Researcher: The target is the Tat pathway signal protein from Alphaproteobacteria.

Target sequence: MTNSTRRSTLVLSAATIGAAALSPLLAPQRAQAAEGKGEGKGEAAGEPLVAELTNVVLPIARNGALVNYVFVTLKIRMTDLNAATYVREQHFFVRDGITRATGRNPIPEGKGPNTYDSAAIVRVVTQAVTAMKPGLRVARVSLEQVAFMRR

Starting binder sequence: DEELIQRLLGFFRRAEAKSGLMGQANAHAAKSLFNNFLQNHDTPENRRRIRAGVTPLLEHPDATVREVAREMLARLD

Structure prediction before any mutation:
């Protein structure tokens, strides 16, 4: 038997099914490897305060009518390491919150085709994160690897 | 965790309920979560539940949604 008492932390790791299994490996691994500028842990500047969500899909609307959607990598900088770890581990809830919010109110198009209202994206992402746990504080949201579906 | 798969299955239901560009956007989002979920939660039971949740998308009116569904099912074999 692996030392079951010493595996008390691993029991927490099993209970961290929400902590270890949910976020950090799924999101960074898939998107970093597949989606572009090398946003992998080693490539993406090794930013422990940043939770990275890859392949996020945002519908874009002009005057309330959907005109496009965009694939983006979201870089969500938190104010401390525990917060960033929490967001990585709970990324499904963040993605769910974003999808629900943008389903109700799609992201406005910016000036001209293939643009977007970045401030609206920041607001939606921040709200999705803080809805998980009110004490979470987002320092910055940035977008990378932007790819529009339509031209 | 049971909550995680229920959220993923909910994504499939939302993609099924939407048409046009919103349906396409939701289907792509669902596929992204599906791929991420399988990396750490790939069990026969989870595959079976995901297959059941994705299968209705094969009959979706939007061709892109149907194609995304076929891609997910192909990965499940």
């Amino acid at each position: 038997m692996t030392n079951s008492t010493r595996r008390s932390t691993l029991v927490l790791s099993a209970a961290t099914i929400g902590a270890a299994a949910l976020s950090p490996l799924l999101a960074p691994q898939r998107a970093q490897a597949a989606e572009g500028k090398g946003e992998g842990k080693g490539e993406a500047a090794g930013e422990p305060l940043v939770a990275e969500l890859t392949n996020v899909v945002l519908p874009i609307a002009r005057n309330g009518a959907l005109v496009n959607y965009v694939f983006v990598t979201l870089k969500i900088r938190m104010t401390d390491l525990n917060a960033a770890t929490y967001v990585r581990e709970q990324h499904f809830f963040v993605r769910d919150g974003i999808t629900r919010a943008t389903g109700r109110n799609p992201i406005p198009e910016g000036k001209g085709p293939n643009t977007y209202d970045s401030a609206a994206i920041v607001r939606v992402v921040t709200q999705a994160v803080t809805a998980m746990k009110p004490g979470l504080r987002v320092a910055r949201v940035s977008l990378e690897q932007v790819a529009f579906m339509r031209r | 965790d049971e909550e995680l798969i229920q959220r993923l299955l909910g994504f499939f239901r939302r993609a099924e309920a939407k048409s046009g560009l919103m349906g396409q956007a939701n289907a792509h989002a669902a596929k992204s979560l599906f791929n991420n979920f399988l990396q750490n939660h790939d069990t026969p039971e989870n595959r079976r539940r995901i297959r059941a949740g994705v299968t209705p998308l094969l009959e979706h009116p939007d061709a892109t949604v149907r194609e995304v569904a076929r891609e997910m099912l192909a990965r499940l074999d």

Modeller: All structures and binding outcomes here are computer predictions, not measurements.

Researcher: The first round is R7M, in the binder's first helix. What does the arginine touch, and how does methionine fare?

Modeller: The starting design has no reliable placement on the target, so R7 has no assignable partners. R7M ranks worse and is dropped. Its placement is also uncertain, so contacts cannot explain the loss.

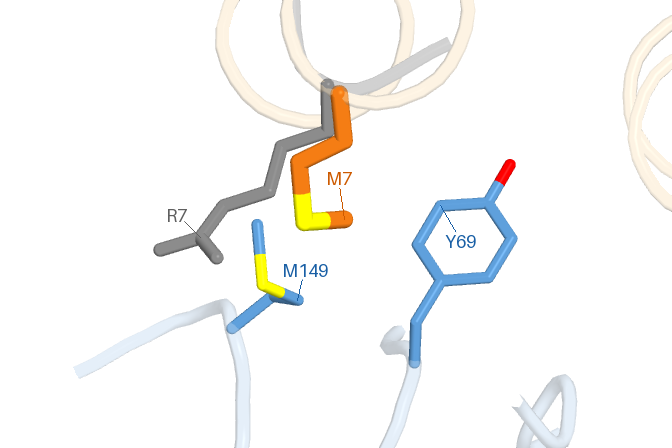
Binder substitution R7M in superimposed designs, with the old side chain gray, the new one orange and target residues Y69 and M149 blue. Throughout, dashed lines are the polar contacts of just the one model drawn; the discussion ignores those that don't recur across predictions.

Researcher: What about N36T, in the binder's second helix?

Modeller: N36 likewise has no contacts to go on. Threonine scores below the start, which remains the baseline. Again no dependable binding arrangement emerges to suggest why.

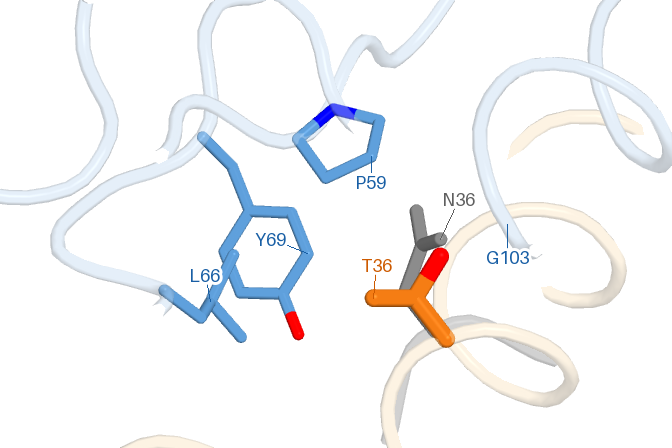
N36T in superimposed designs, with target P59, L66, Y69 and G103.

Researcher: And N36D, replacing the same asparagine?

Modeller: That is predicted to boost binding greatly, and it becomes the baseline. The binder now has a defined position, with D36 forming a salt bridge to target R95, hydrogen bonding to target H91 and resting against H91 and F92. Aspartate is about the size of asparagine but negatively charged, so pairing with R95 probably supplies an anchor that neither asparagine nor threonine can.

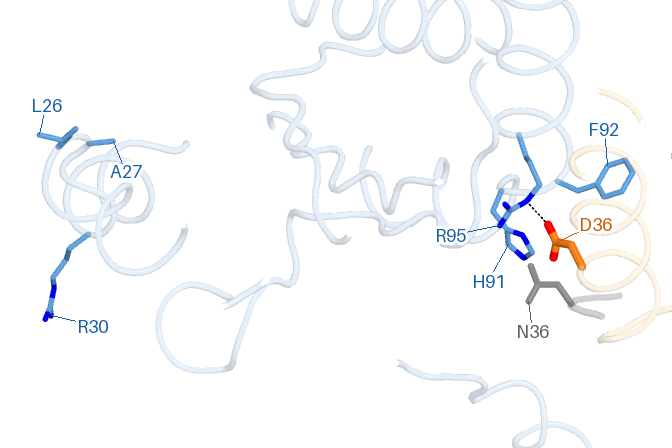
N36D, with target residues including H91, F92 and R95.

Researcher: How does R7K do from there?

Modeller: Binder R7 now lies against target F93 and makes a salt bridge with D96, close to the target's positive R100. Lysine brings a large predicted loss, so arginine stays. The variant can no longer be placed reliably. Charge alone seems insufficient: arginine's broad, flat tip may pair with D96 and cover F93 in a way lysine cannot.

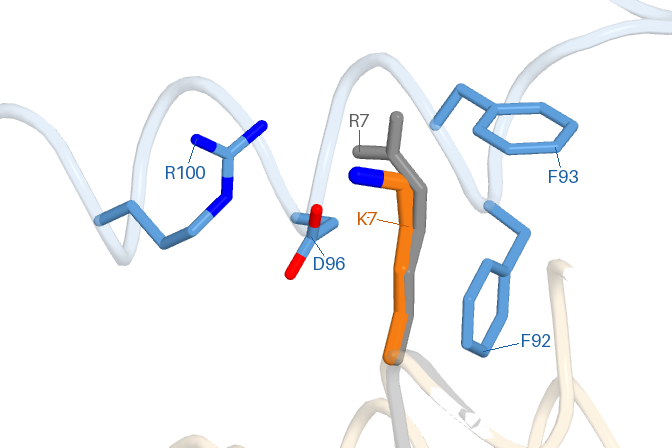
R7K in superimposed designs, with target F92, F93, D96 and R100.

Researcher: What happens with L33F, in the second helix?

Modeller: Binder L33 touches target F92, R95 and D96. Phenylalanine outperforms it in silico and is carried forward. The ring concentrates on F92, plausibly a favorable aromatic pairing. Elsewhere, binder R14 gains a salt bridge to target D96, and binder L21 and M22 reach target R150 and P59, respectively. Hydrogen bonds from binder S32 to target R95 and binder D36 to target H91 disappear, so the gain may reflect a wider resettling.

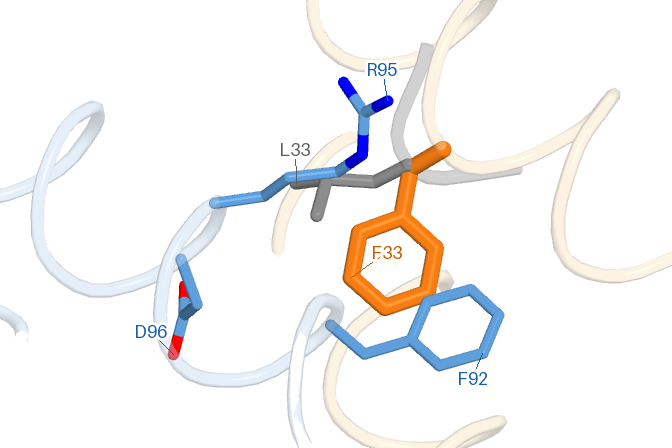
L33F beside target F92, R95 and D96.

Researcher: And L4I, in the first helix?

Modeller: Binder L4 sits against target F92 and F93. Isoleucine ranks better and joins the baseline. It meets the same rings, while binder R7 adds packing against target D96, and binder L21 trades target Y69 and R150 for M149. Branching nearer the backbone may seat the helix a little differently.

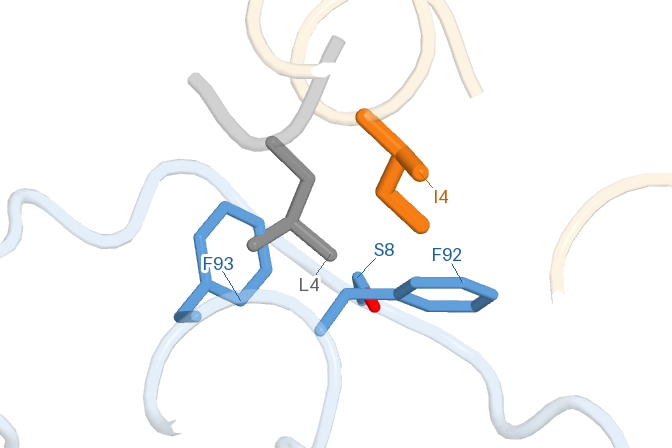
L4I with target S8, F92 and F93.

Researcher: This round combines F11V and N40E. What are the old residues doing?

Modeller: F11, in the binder's first helix, contacts target D96 and T99, while N40, in the second, has no consistent partner. The pair scores above the baseline, and both are kept. V11 only grazes D96, and E40 hydrogen bonds to target H91 and leans on F92. Binder L21 returns from target M149 to Y69. The new hydrogen bond could help, as could removing a bulky ring beside a charged residue, but their effects cannot be separated.

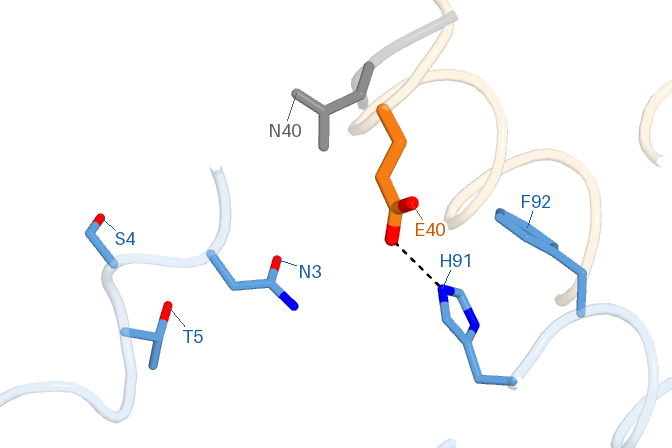
N40E, with target residues including H91 and F92.

Researcher: Does reversing a charge with E3R matter?

Modeller: E3, early in the binder's first helix, touches target F93. The ranking is essentially unchanged, and glutamate stays. Arginine touches the same ring, suggesting that this contact uses the side chain's carbon stretch regardless of charge.

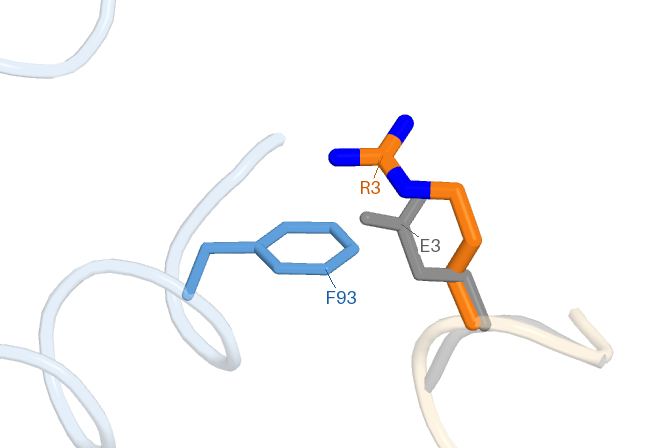
E3R next to target F93.

Researcher: What about L21F with Q24E, both in the second helix?

Modeller: Binder L21 nestles against target L66, V67 and Y69, and binder Q24 both touches and hydrogen bonds to Y69. Together the substitutions are predicted to diminish binding sharply, and neither is kept. F21 adds target N68 and R150 to its contacts, E24 stays against Y69 without the hydrogen bond, and binder H41 loses target F92. Crowding by the ring, the missing bond or the new charge could each contribute.

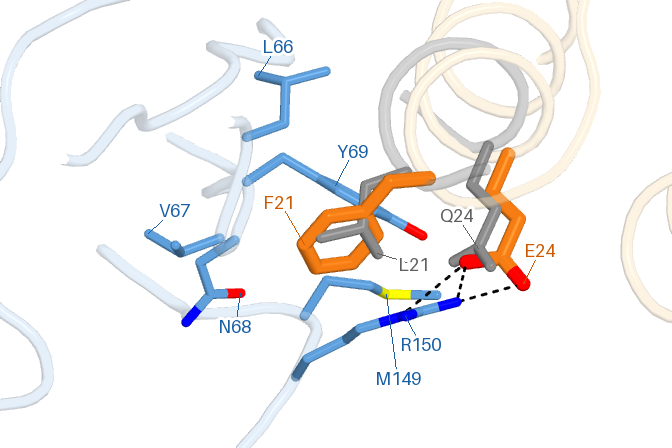
L21F and Q24E, with target L66, V67, N68, Y69, M149 and R150.

Researcher: How does I4V compare?

Modeller: Binder I4 contacts target F92 and F93. Valine scores about level, so isoleucine remains. V4 reaches both rings, although binder H28 loses its hydrogen bond to target Y69. Valine and isoleucine both branch at the first side-chain carbon, unlike leucine, so shape may matter more than size here.

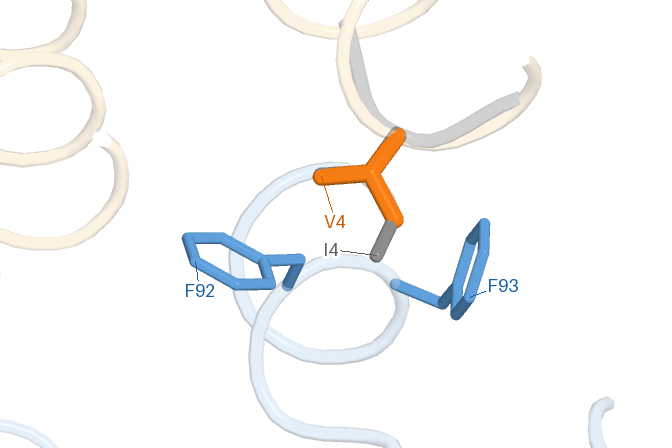
I4V beside target F92 and F93.

Researcher: And F37L, in the second helix?

Modeller: Binder F37 rests on target F92. Leucine makes no appreciable difference to predicted binding, and the baseline stands. It retains that contact, so a sizeable nonpolar side chain seems sufficient.

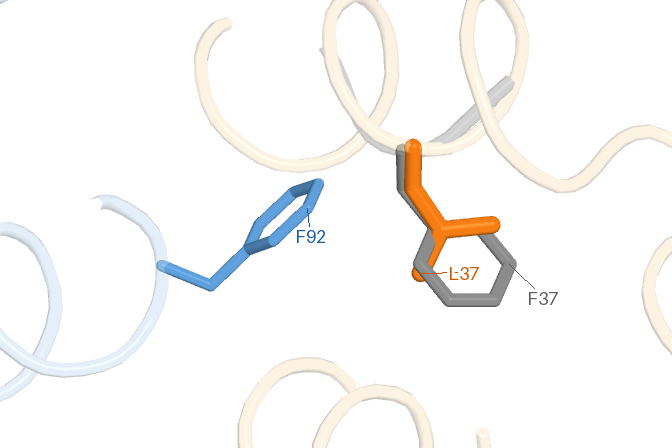
F37L with target F92.

Researcher: What does H28Y do, midway along that helix?

Modeller: Binder H28 lies across target strand residues V57, Y69 and F71, hydrogen bonding to Y69. Tyrosine ranks about the same and is not adopted. It covers the same patch without the bond, which suggests that packing is this position's main job.

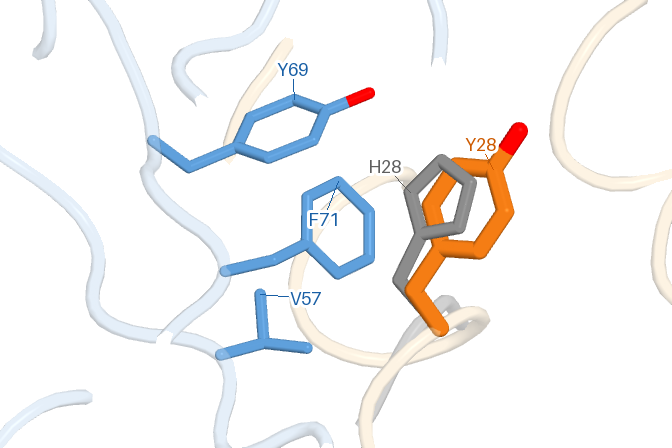
H28Y with target V57, Y69 and F71.

Researcher: How about F33D?

Modeller: In the current baseline, binder F33 contacts target F92 and R95. Aspartate underperforms by a wide margin in silico and is discarded. It still touches both and even forms a salt bridge with R95, but sits near the target's negative D96. Binder L21 also loses target Y69, binder D36 loses target F92, and binder E40 loses its hydrogen bond to target H91. Repulsion and reduced nonpolar coverage probably outweigh the new charge pair.

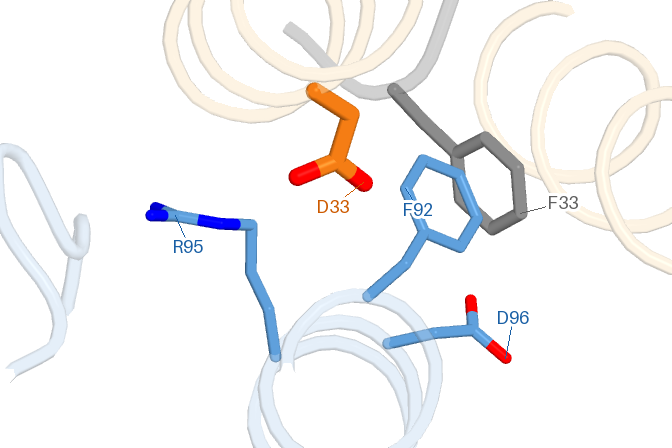
F33D beside target F92, R95 and D96.

Researcher: What comes of pairing L21F with H28T?

Modeller: Binder L21 contacts target L66, V67 and Y69, while binder H28 covers target V57, Y69 and F71 and bonds to Y69. This variant ranks far worse, so both original residues stay. It has no trustworthy placement from which to read contacts. L21F is common to this loss and the one with Q24E, which makes it suspect, but small, branched threonine could also be a poor replacement for a ring.

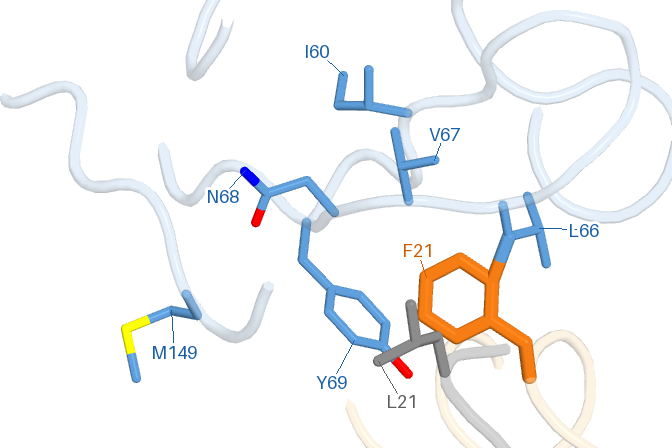
L21F with target I60, L66, V67, N68, Y69 and M149.

Researcher: And Q24I by itself?

Modeller: Binder Q24 lies against target Y69 and hydrogen bonds to it. The result is a predicted loss, and glutamine is retained. Isoleucine still touches Y69 but cannot make the bond, so that polar interaction probably matters. E24 lacks it too, consistent with this reading.

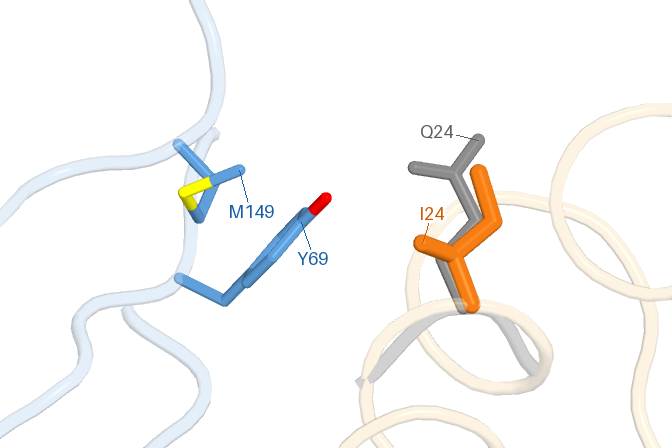
Q24I with target Y69 and M149.

Researcher: What if I4V and H28F come together?

Modeller: Binder I4 touches target F92 and F93, and binder H28 spans target V57, Y69 and F71, with its bond to Y69. The combination roughly ties with the baseline, which is unchanged. Both replacements keep their packing partners, though phenylalanine cannot make the hydrogen bond. Since I4V alone is neutral, position 28 appears to accept this ring as well.

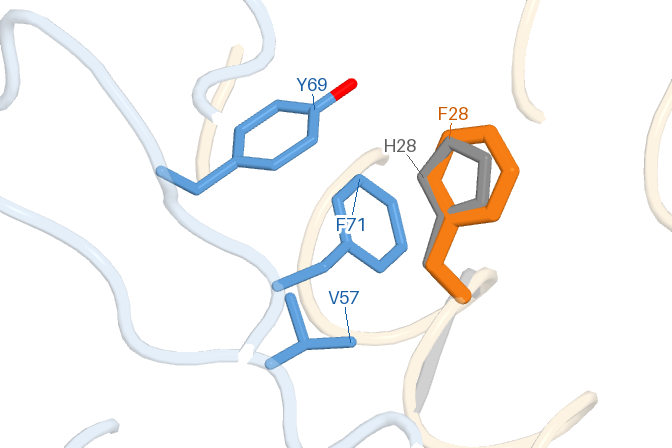
H28F in superimposed designs, with target V57, Y69 and F71.

Researcher: How does N26I fare, in the second helix?

Modeller: Binder N26 only brushes target T99. Isoleucine gives a predicted gain and enters the baseline. It has no persistent target contact, so the interface does not explain the result. It might stabilize the binder itself, since asparagine is a relatively poor helix former.

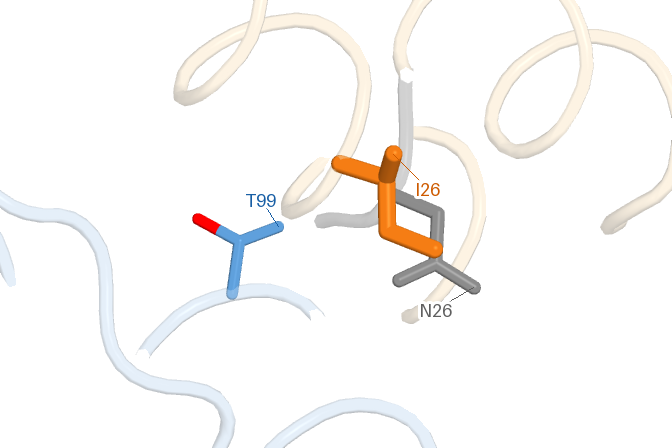
N26I with target T99.

Researcher: And H28Y on this baseline?

Modeller: Binder H28 still covers target V57, Y69 and F71, now without the hydrogen bond. Tyrosine again scores about level, so histidine stays. The contacts are the same, supporting the idea that either ring serves.

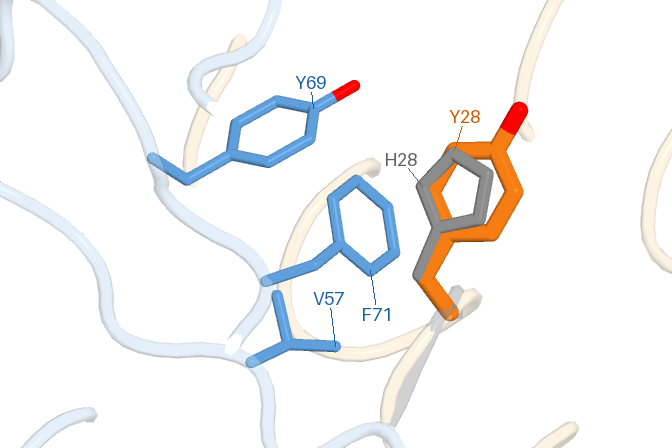
H28Y beside target V57, Y69 and F71.

Researcher: Which design is best overall?

Modeller: The one carrying L4I, F11V, N26I, L33F, N36D and N40E. It ranks far better than the start, and its interface is predicted with confidence.

Its sequence: DEEIIQRLLGVFRRAEAKSGLMGQAIAHAAKSFFNDFLQEHDTPENRRRIRAGVTPLLEHPDATVREVAREMLARLD

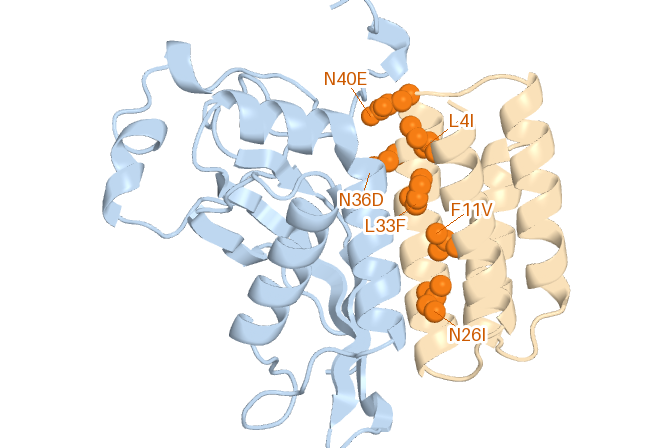
The whole final complex, with the target pale blue, the binder pale orange and side chains that differ from the start as orange spheres.

Researcher: What does this target want from a binder?

Modeller: The predictions favor nonpolar cover for target F92 and F93: isoleucine or valine at binder position 4, phenylalanine at 33, and phenylalanine or leucine at 37. Around those rings they favor matched polar partners, with binder D36 against target R95 and binder R7 and R14 against target D96. Binder E40 bonds to target H91, though its predicted benefit is seen only alongside V11.

On the target's strands, around Y69, they favor leucine at binder position 21, hydrogen-bonding glutamine at 24, and a ring at 28, whether histidine, tyrosine or phenylalanine. Binder M22, A25, A29 and S32 add nearby contacts, but no substitution tests them. Off the interface, isoleucine is preferred to asparagine at 26.

The predictions argue against lysine or methionine at binder position 7, threonine at 36, isoleucine at 24, and L21F paired with either Q24E or H28T. They also disfavor aspartate at 33: it reaches the same target arginine as binder D36, but it replaces a useful ring and sits beside a like charge.